Scientist: How does a small protein grip a site where exposed hydrophobic side chains sit among arginines, beside an open strand edge? The target is a DNAase, and the binder a 66-residue minibinder.

Target sequence: MIRVVTKSQASIDALKPAFRACPNDFAVMLHEIEAGRVSVYHIQGEEVDCLLAGEVRGDTYFIWAAVGKNALKATRVLSEFVKQNDLTAMACHSYFPLVVRLLKRLGGVTESTHGNAKYLKWRL

Starting binder: MRTAQEVIDALDAVVDNPGKEELAIALFDELNELYRAGRMTEEQIERVFDLVDERGPKMGLEASAN

This is the structural model for those sequences.
Amino acid sequence: MIRVVTKSQASIDALKPAFRACPNDFAVMLHEIEAGRVSVYHIQGEEVDCLLAGEVRGDTYFIWAAVGKNALKATRVLSEFVKQNDLTAMACHSYFPLVVRLLKRLGGVTESTHGNAKYLKWRL
Amino acid sequence: MRTAQEVIDALDAVVDNPGKEELAIALFDELNELYRAGRMTEEQIERVFDLVDERGPKMGLEASAN
């Protein structure tokens, strides 16, 4: 189940720990939400409970933040929705090498350096 | 810096406790430093994935602005 929670301040605030290595980016995300470019989703399933913020960038869905339980499964659930909207890839940044390792379990994930973070992209 | 196993054991003790979320996050960040230092085995990495993705909150992806 995917619910739009873009206007829930509680849901937005719950994403803040995802920005602990780039804290200025939380305020940037807030401006992008207010501008209508970033949306926030609550992805719930039997073993999934994840908040995710993201936006469309060309043919790619860019994930700004994801926080919660079973984020890999939540990402897979979201990818089916993203494919239905004619997007061909998903992407994100991470400052945490263990997160990078976890995401590579999705398969077909490319990695490149972006400042002090890694940029990850994978086809849907 | 503690050993990876000591930090993993500490994380396991608190990962399901919503009153200890800040500690769980700090322990995960400590494990990322140990990983950068080459101090984690593959078995330990897989154990961390089980703890943070399947059991605990708030260990998800971190975003960056454009």

Colleague: We can follow that through rounds of binder mutations, each compared with the template, the best design so far. All structures and outcomes here are computed, not measured.

Scientist: The first round is Met40His+Pro57Glu. Met40 touches target Leu98, and Pro57 grazes target Gly68. Does binding change?

Colleague: Essentially not, by prediction, so the template stays. His40 finds no lasting partner and Glu57 only brushes target Gly68 and Lys69. Both loop positions seem peripheral.

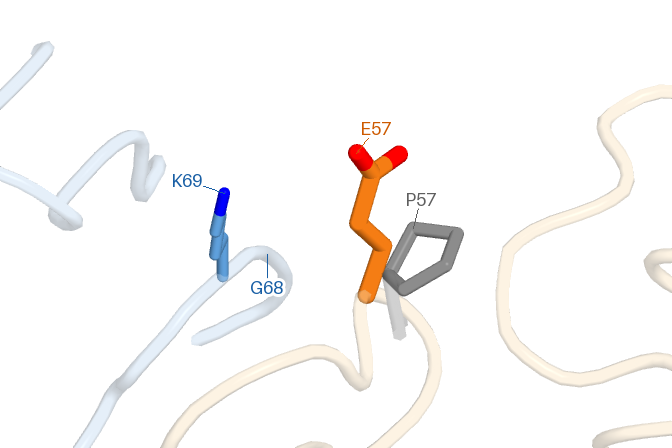
Pro57Glu by target Gly68 and Lys69, with old side chains gray, new ones orange and target residues blue. Each close-up shows one of several predicted models, with close polar atoms joined by dashes; the text follows the consensus of the predictions, so the two can differ.

Scientist: In Glu46Gln+Ala65His, Glu46 pairs with target Arg105, while Ala65 contacts target Asp25, Val28 and Trp64. Stronger or weaker?

Colleague: Neither, as modelled. Gln46 gives up the salt bridge, while His65 touches target Trp64 and hydrogen-bonds to target Arg57, perhaps compensating.

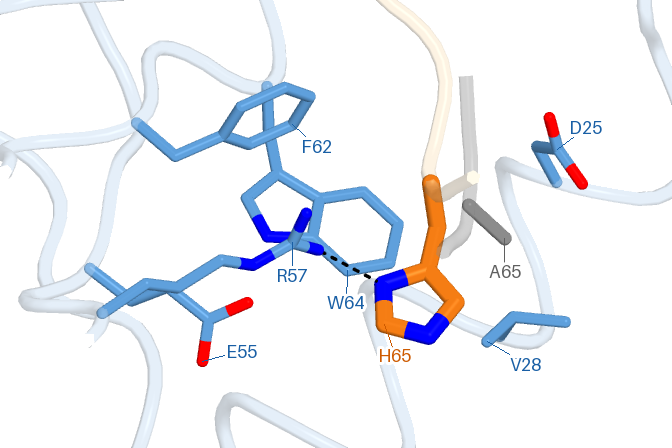
Ala65His near target Asp25, Arg57 and Trp64.

Scientist: Tyr35, on the second helix, lies against target Pro97, Leu98 and Arg101, hydrogen-bonding to the last. Does Tyr35Met impair binding?

Colleague: No, predicted binding is intact. Methionine covers the same residues without the hydrogen bond, so nonpolar contact probably matters more.

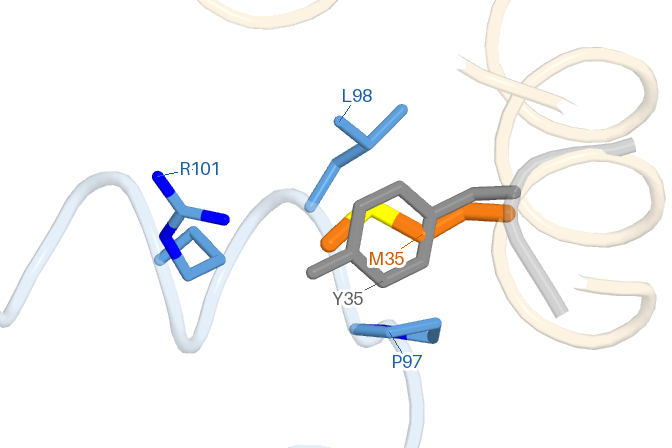
Tyr35Met with target Pro97, Leu98 and Arg101.

Scientist: Arg36 touches target Pro97 and hydrogen-bonds to the target's Tyr95 backbone; Gly60 skims target Ala66, Val67 and Val99. Does Arg36Ile+Gly60Phe lose or gain affinity?

Colleague: It loses predicted affinity. Ile36 cannot make that bond, Phe60 meets target Pro17 and Ala18, and binder Met40 and Ile45 leave target Leu98. Either mutation could be responsible.

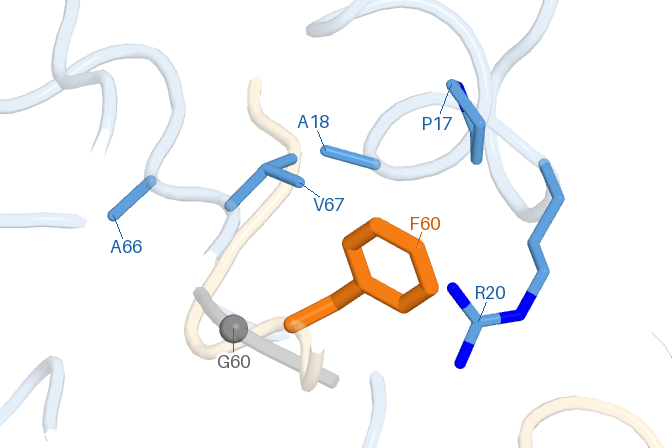
Gly60Phe near target Pro17, Ala18, Ala66 and Val67.

Scientist: Glu62, on the binder's strand, hydrogen-bonds to the target backbone from Arg20 to Cys22 and touches neighbors including Ala18 and Phe96. How would Glu62Lys fare?

Colleague: Likely on par with the template. Lysine keeps only target Ala18 and Phe96, suggesting that the glutamate's bonds bring little net benefit.

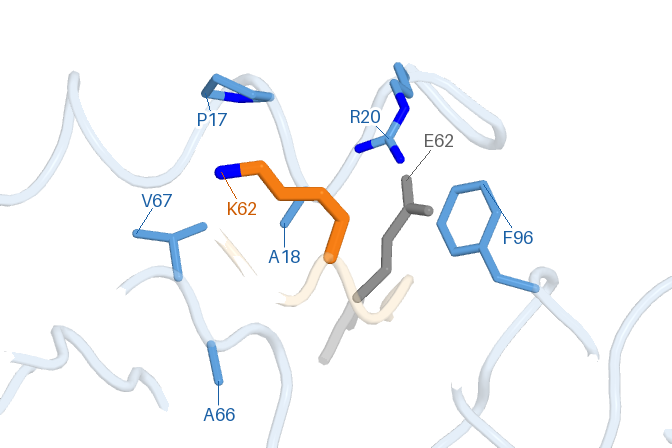
Glu62Lys near target Ala18 and Phe96, with the old binder overlaid on the new pose.

Scientist: Phe28, on the second helix, rests on target Leu98 and Val99. Would Phe28Ile bind any differently?

Colleague: Yes, far more weakly by prediction, with no reliable bound arrangement. Isoleucine is hydrophobic too, so the ring's reach or shape probably matters.

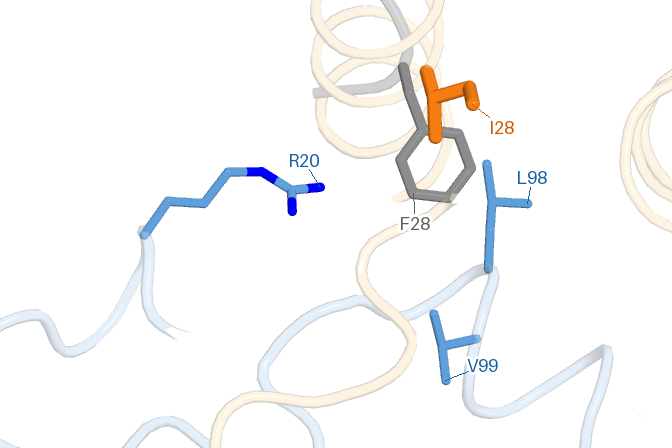
Phe28Ile with target Arg20, Leu98 and Val99.

Scientist: Asp53 hydrogen-bonds to the target backbone at Asn70 and Ala71 and touches target Leu102; Gly60 has only glancing contacts. Is Asp53Leu+Gly60Val stronger or weaker?

Colleague: It is predicted to bind equivalently. Leu53 meets target Leu72 and Leu102, Val60 meets target Ala18 and Val67, and binder Met59 bonds to the target's Gly68 backbone. These gains may offset the lost bonds.

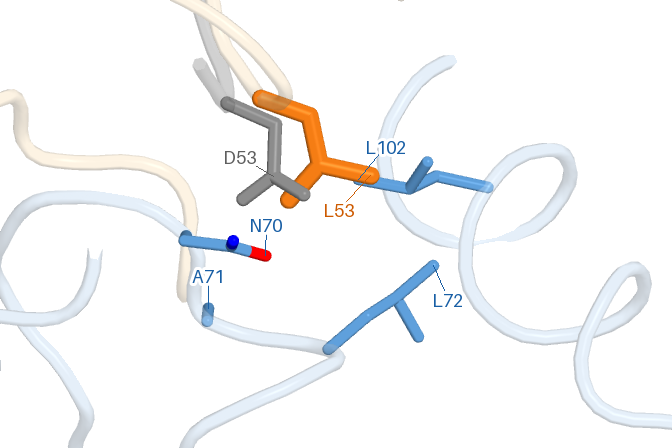
Asp53Leu with target Asn70, Ala71, Leu72 and Leu102.

Scientist: Phe49, on the third helix, contacts target Leu98, Arg101, Leu102 and Arg105. Does Phe49Arg impair binding?

Colleague: Yes, severely in the prediction, which yields no dependable pose. A positive charge presumably suits neither the leucines nor the flanking arginines.

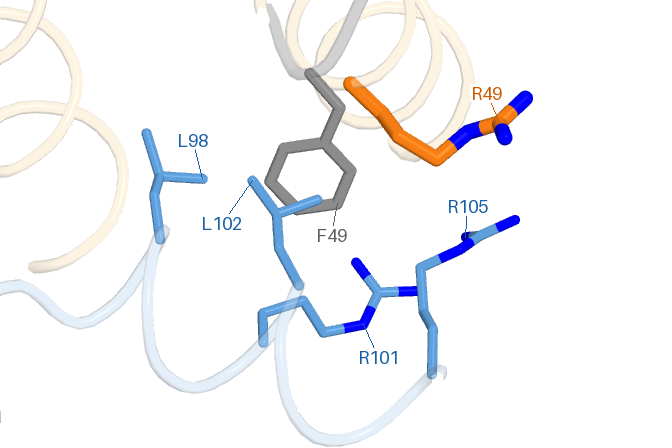
Phe49Arg with target Leu98, Arg101, Leu102 and Arg105.

Scientist: Leu61 pairs backbones with target Ala66 and touches target Leu103. Does Leu61Ile lose or gain affinity?

Colleague: Neither is predicted. Isoleucine keeps both contacts and adds target Cys92, so the exact branching seems unimportant.

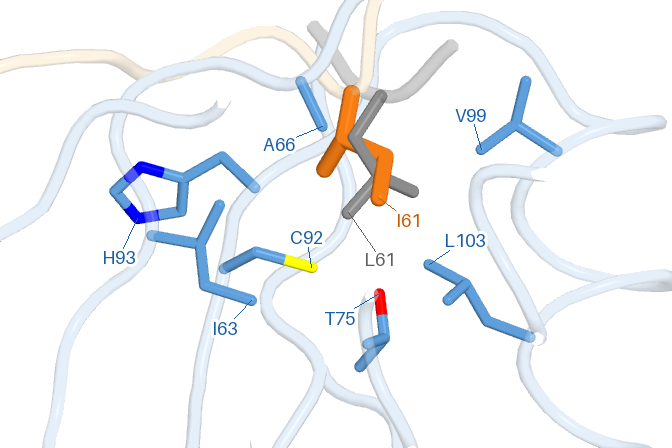
Leu61Ile near target Ala66, Cys92 and Leu103.

Scientist: Ala63 pairs backbones with target Trp64 and touches target Ala65. How would Ala63Tyr fare?

Colleague: Likely level with the template. Tyrosine loses that pairing and merely brushes target Ala18, Ala66, His93 and Ser94. The contacts don't explain why this is tolerated.

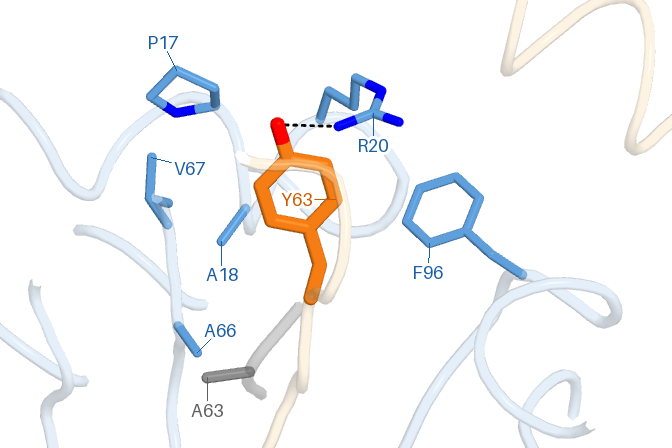
Ala63Tyr near target Ala18 and Ala66, with the old binder overlaid on the new pose.

Scientist: Leu31 grazes target Leu98, and Asp53 contacts target Asn70, Ala71 and Leu102. Would Leu31Val+Asp53Tyr bind differently?

Colleague: Yes, more weakly, as modelled. Val31 still grazes target Leu98, and Tyr53 trades the hydrogen bonds for the two leucines that Leu53 reached. Binder Met40 also leaves target Leu98. The ring may be too bulky, or valine may support the helix poorly.

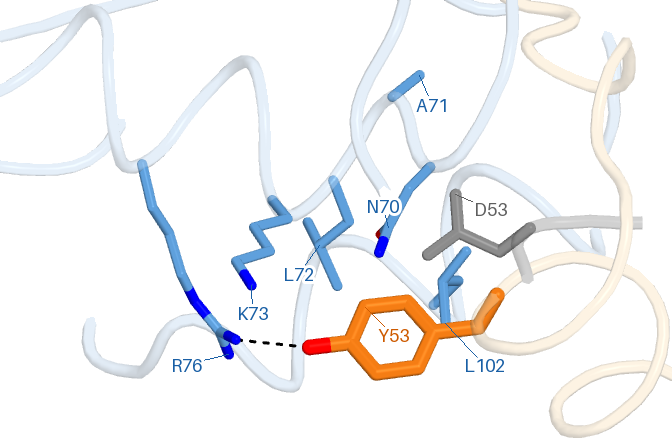
Asp53Tyr near target Asn70, Leu72 and Leu102.

Scientist: Asp29 forms a salt bridge with target Arg20, and Arg36 contacts target Tyr95 and Pro97. Is Asp29Glu+Arg36Trp stronger or weaker?

Colleague: Much weaker by prediction, and no trustworthy pose emerges. Glutamate keeps the charge, which makes the bulky tryptophan a suspect, but neither is tested alone.

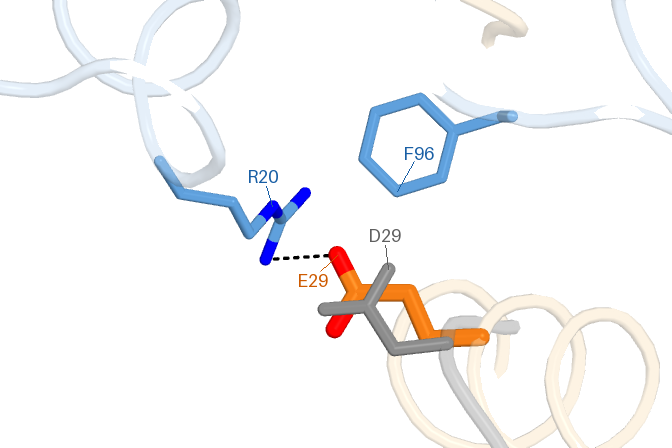
Asp29Glu with target Arg20 and Phe96.

Scientist: Does Asp29Val+Glu62Asp impair binding? Both original residues engage target Arg20, through its charge and its backbone respectively.

Colleague: Yes, predicted binding suffers. Val29 gives up the salt bridge and touches target Phe96, Asp62 moves to target Ser94, Tyr95 and Phe96, and binder Ala63 switches backbone partners. The lost charge pair or the shifted strand could account for it.

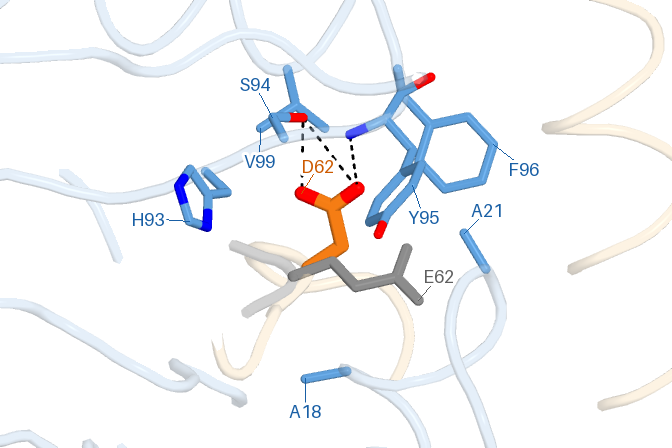
Glu62Asp near target Ser94, Tyr95 and Phe96.

Scientist: Back to Tyr35, against target Pro97, Leu98 and Arg101. Does Tyr35Arg lose or gain affinity?

Colleague: It loses a great deal of predicted affinity. Arg35 still touches the proline and leucine but brings its charge close to target Arg101. Since neutral methionine is tolerated, repulsion is the likely cause.

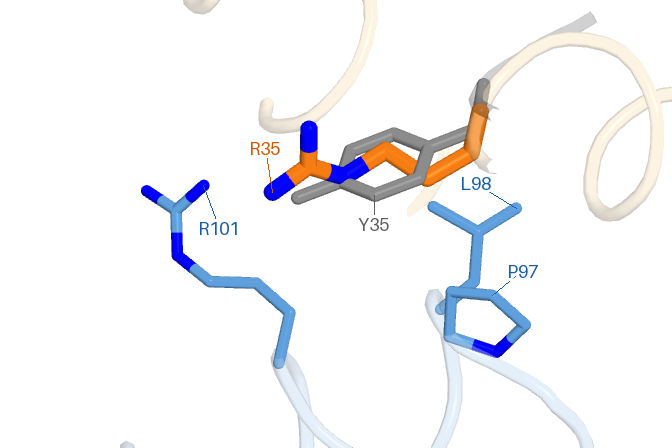
Tyr35Arg with target Pro97, Leu98 and Arg101.

Scientist: Ala65 touches target Val28 and Trp64, and its backbone bonds to target Asp25. How would Ala65Met fare?

Colleague: Likely no better or worse. Methionine keeps the bond and trades target Val28 for Arg57. As with histidine, this end seems accommodating.

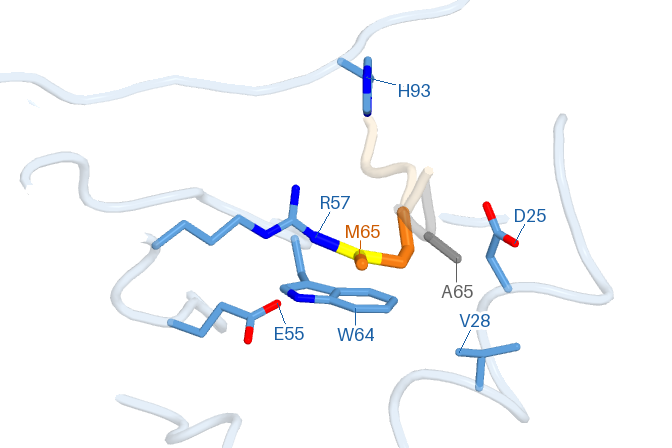
Ala65Met near target Asp25, Arg57 and Trp64.

Scientist: Lys58 skims target Val67 and Gly68, and Glu62 bonds to the target backbone around Arg20. Would Lys58Pro+Glu62Phe bind differently?

Colleague: Yes, more strongly by prediction, and it becomes the template. Pro58 has no steady partner, but Phe62 settles among target Ile63, Ala65, Ala66, Cys92, Val99 and Leu103, and binder Ala63 pairs backbones with target His93. Burying the ring plausibly helps, though proline may contribute by stiffening the loop.

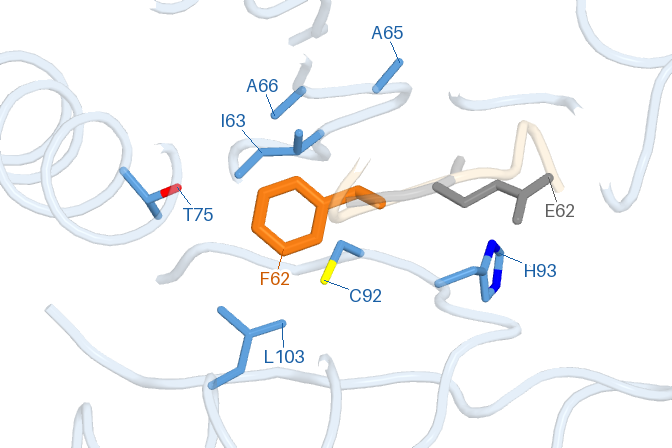
Glu62Phe near target Ile63, Ala66, Cys92 and Leu103.

Scientist: In this template, Asn32 touches target Phe96, Pro97 and Leu98, hydrogen-bonding to the leucine's backbone. Is Asn32Phe stronger or weaker?

Colleague: Far weaker, as computed. Phe32 reaches target Phe96, Leu98 and Val99 but cannot make the bond, and binder Phe28 loses its hold on the latter two. The new ring appears to displace an existing anchor.

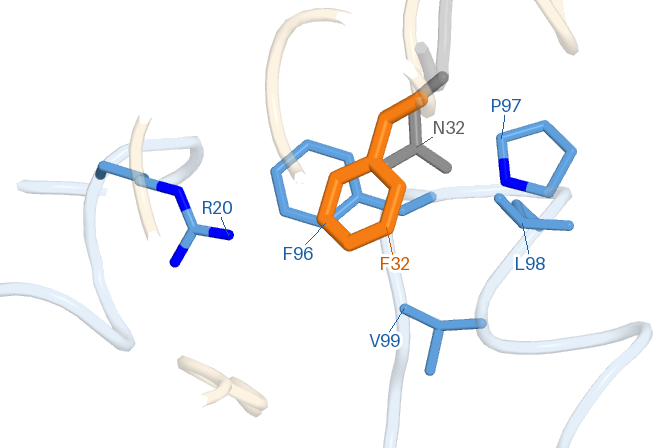
Asn32Phe near target Phe96, Leu98 and Val99.

Scientist: Phe49 lies against target Leu98, Arg101, Leu102 and Arg105. Does Phe49Ile impair binding?

Colleague: No, it improves predicted binding and is kept. Ile49 retains all but Leu98, while binder Glu46 gains a salt bridge with target Arg101, and binder Asp50 one with target Arg105. A smaller, still nonpolar side chain may let those charges approach.

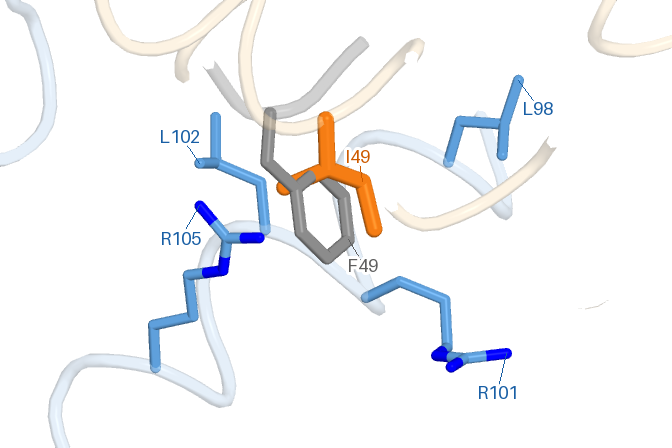
Phe49Ile with target Leu98, Arg101, Leu102 and Arg105.

Scientist: Which design is best overall?

Colleague: The one carrying Phe49Ile+Lys58Pro+Glu62Phe, predicted to bind far better than the start, with a confidently modelled interface.

Final binder: MRTAQEVIDALDAVVDNPGKEELAIALFDELNELYRAGRMTEEQIERVIDLVDERGPPMGLFASAN

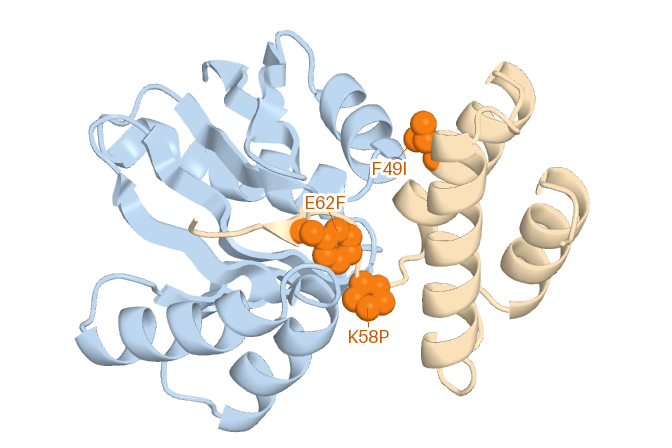
The final complex, with the target pale blue, the binder pale orange and the changed side chains as orange spheres.

Scientist: What does this target want from a binder?

Colleague: The predictions favor nonpolar cover for the target helix bearing Leu98 and Leu102: binder Phe28, tyrosine or methionine at 35, and isoleucine at 49. Binder Asn32 and Arg36 supply hydrogen bonds to the target backbone. Around them, binder acids meet target arginines: Asp29 with Arg20, and Glu42, Glu46, Asp50 and Asp53 with Arg101 or Arg105.

The binder's strand pairs with target Ala66 and His93 through positions 61 and 63. Phenylalanine at 62 is favored together with Pro58, although in the final model that ring retains only target Val99, so its exact seat is uncertain.

The predictions argue against positive charge at binder positions 35 and 49, replacing Phe28 with isoleucine, and a ring at 32. Changes at 29 and 36 also deserve caution, though they appear only in paired mutations.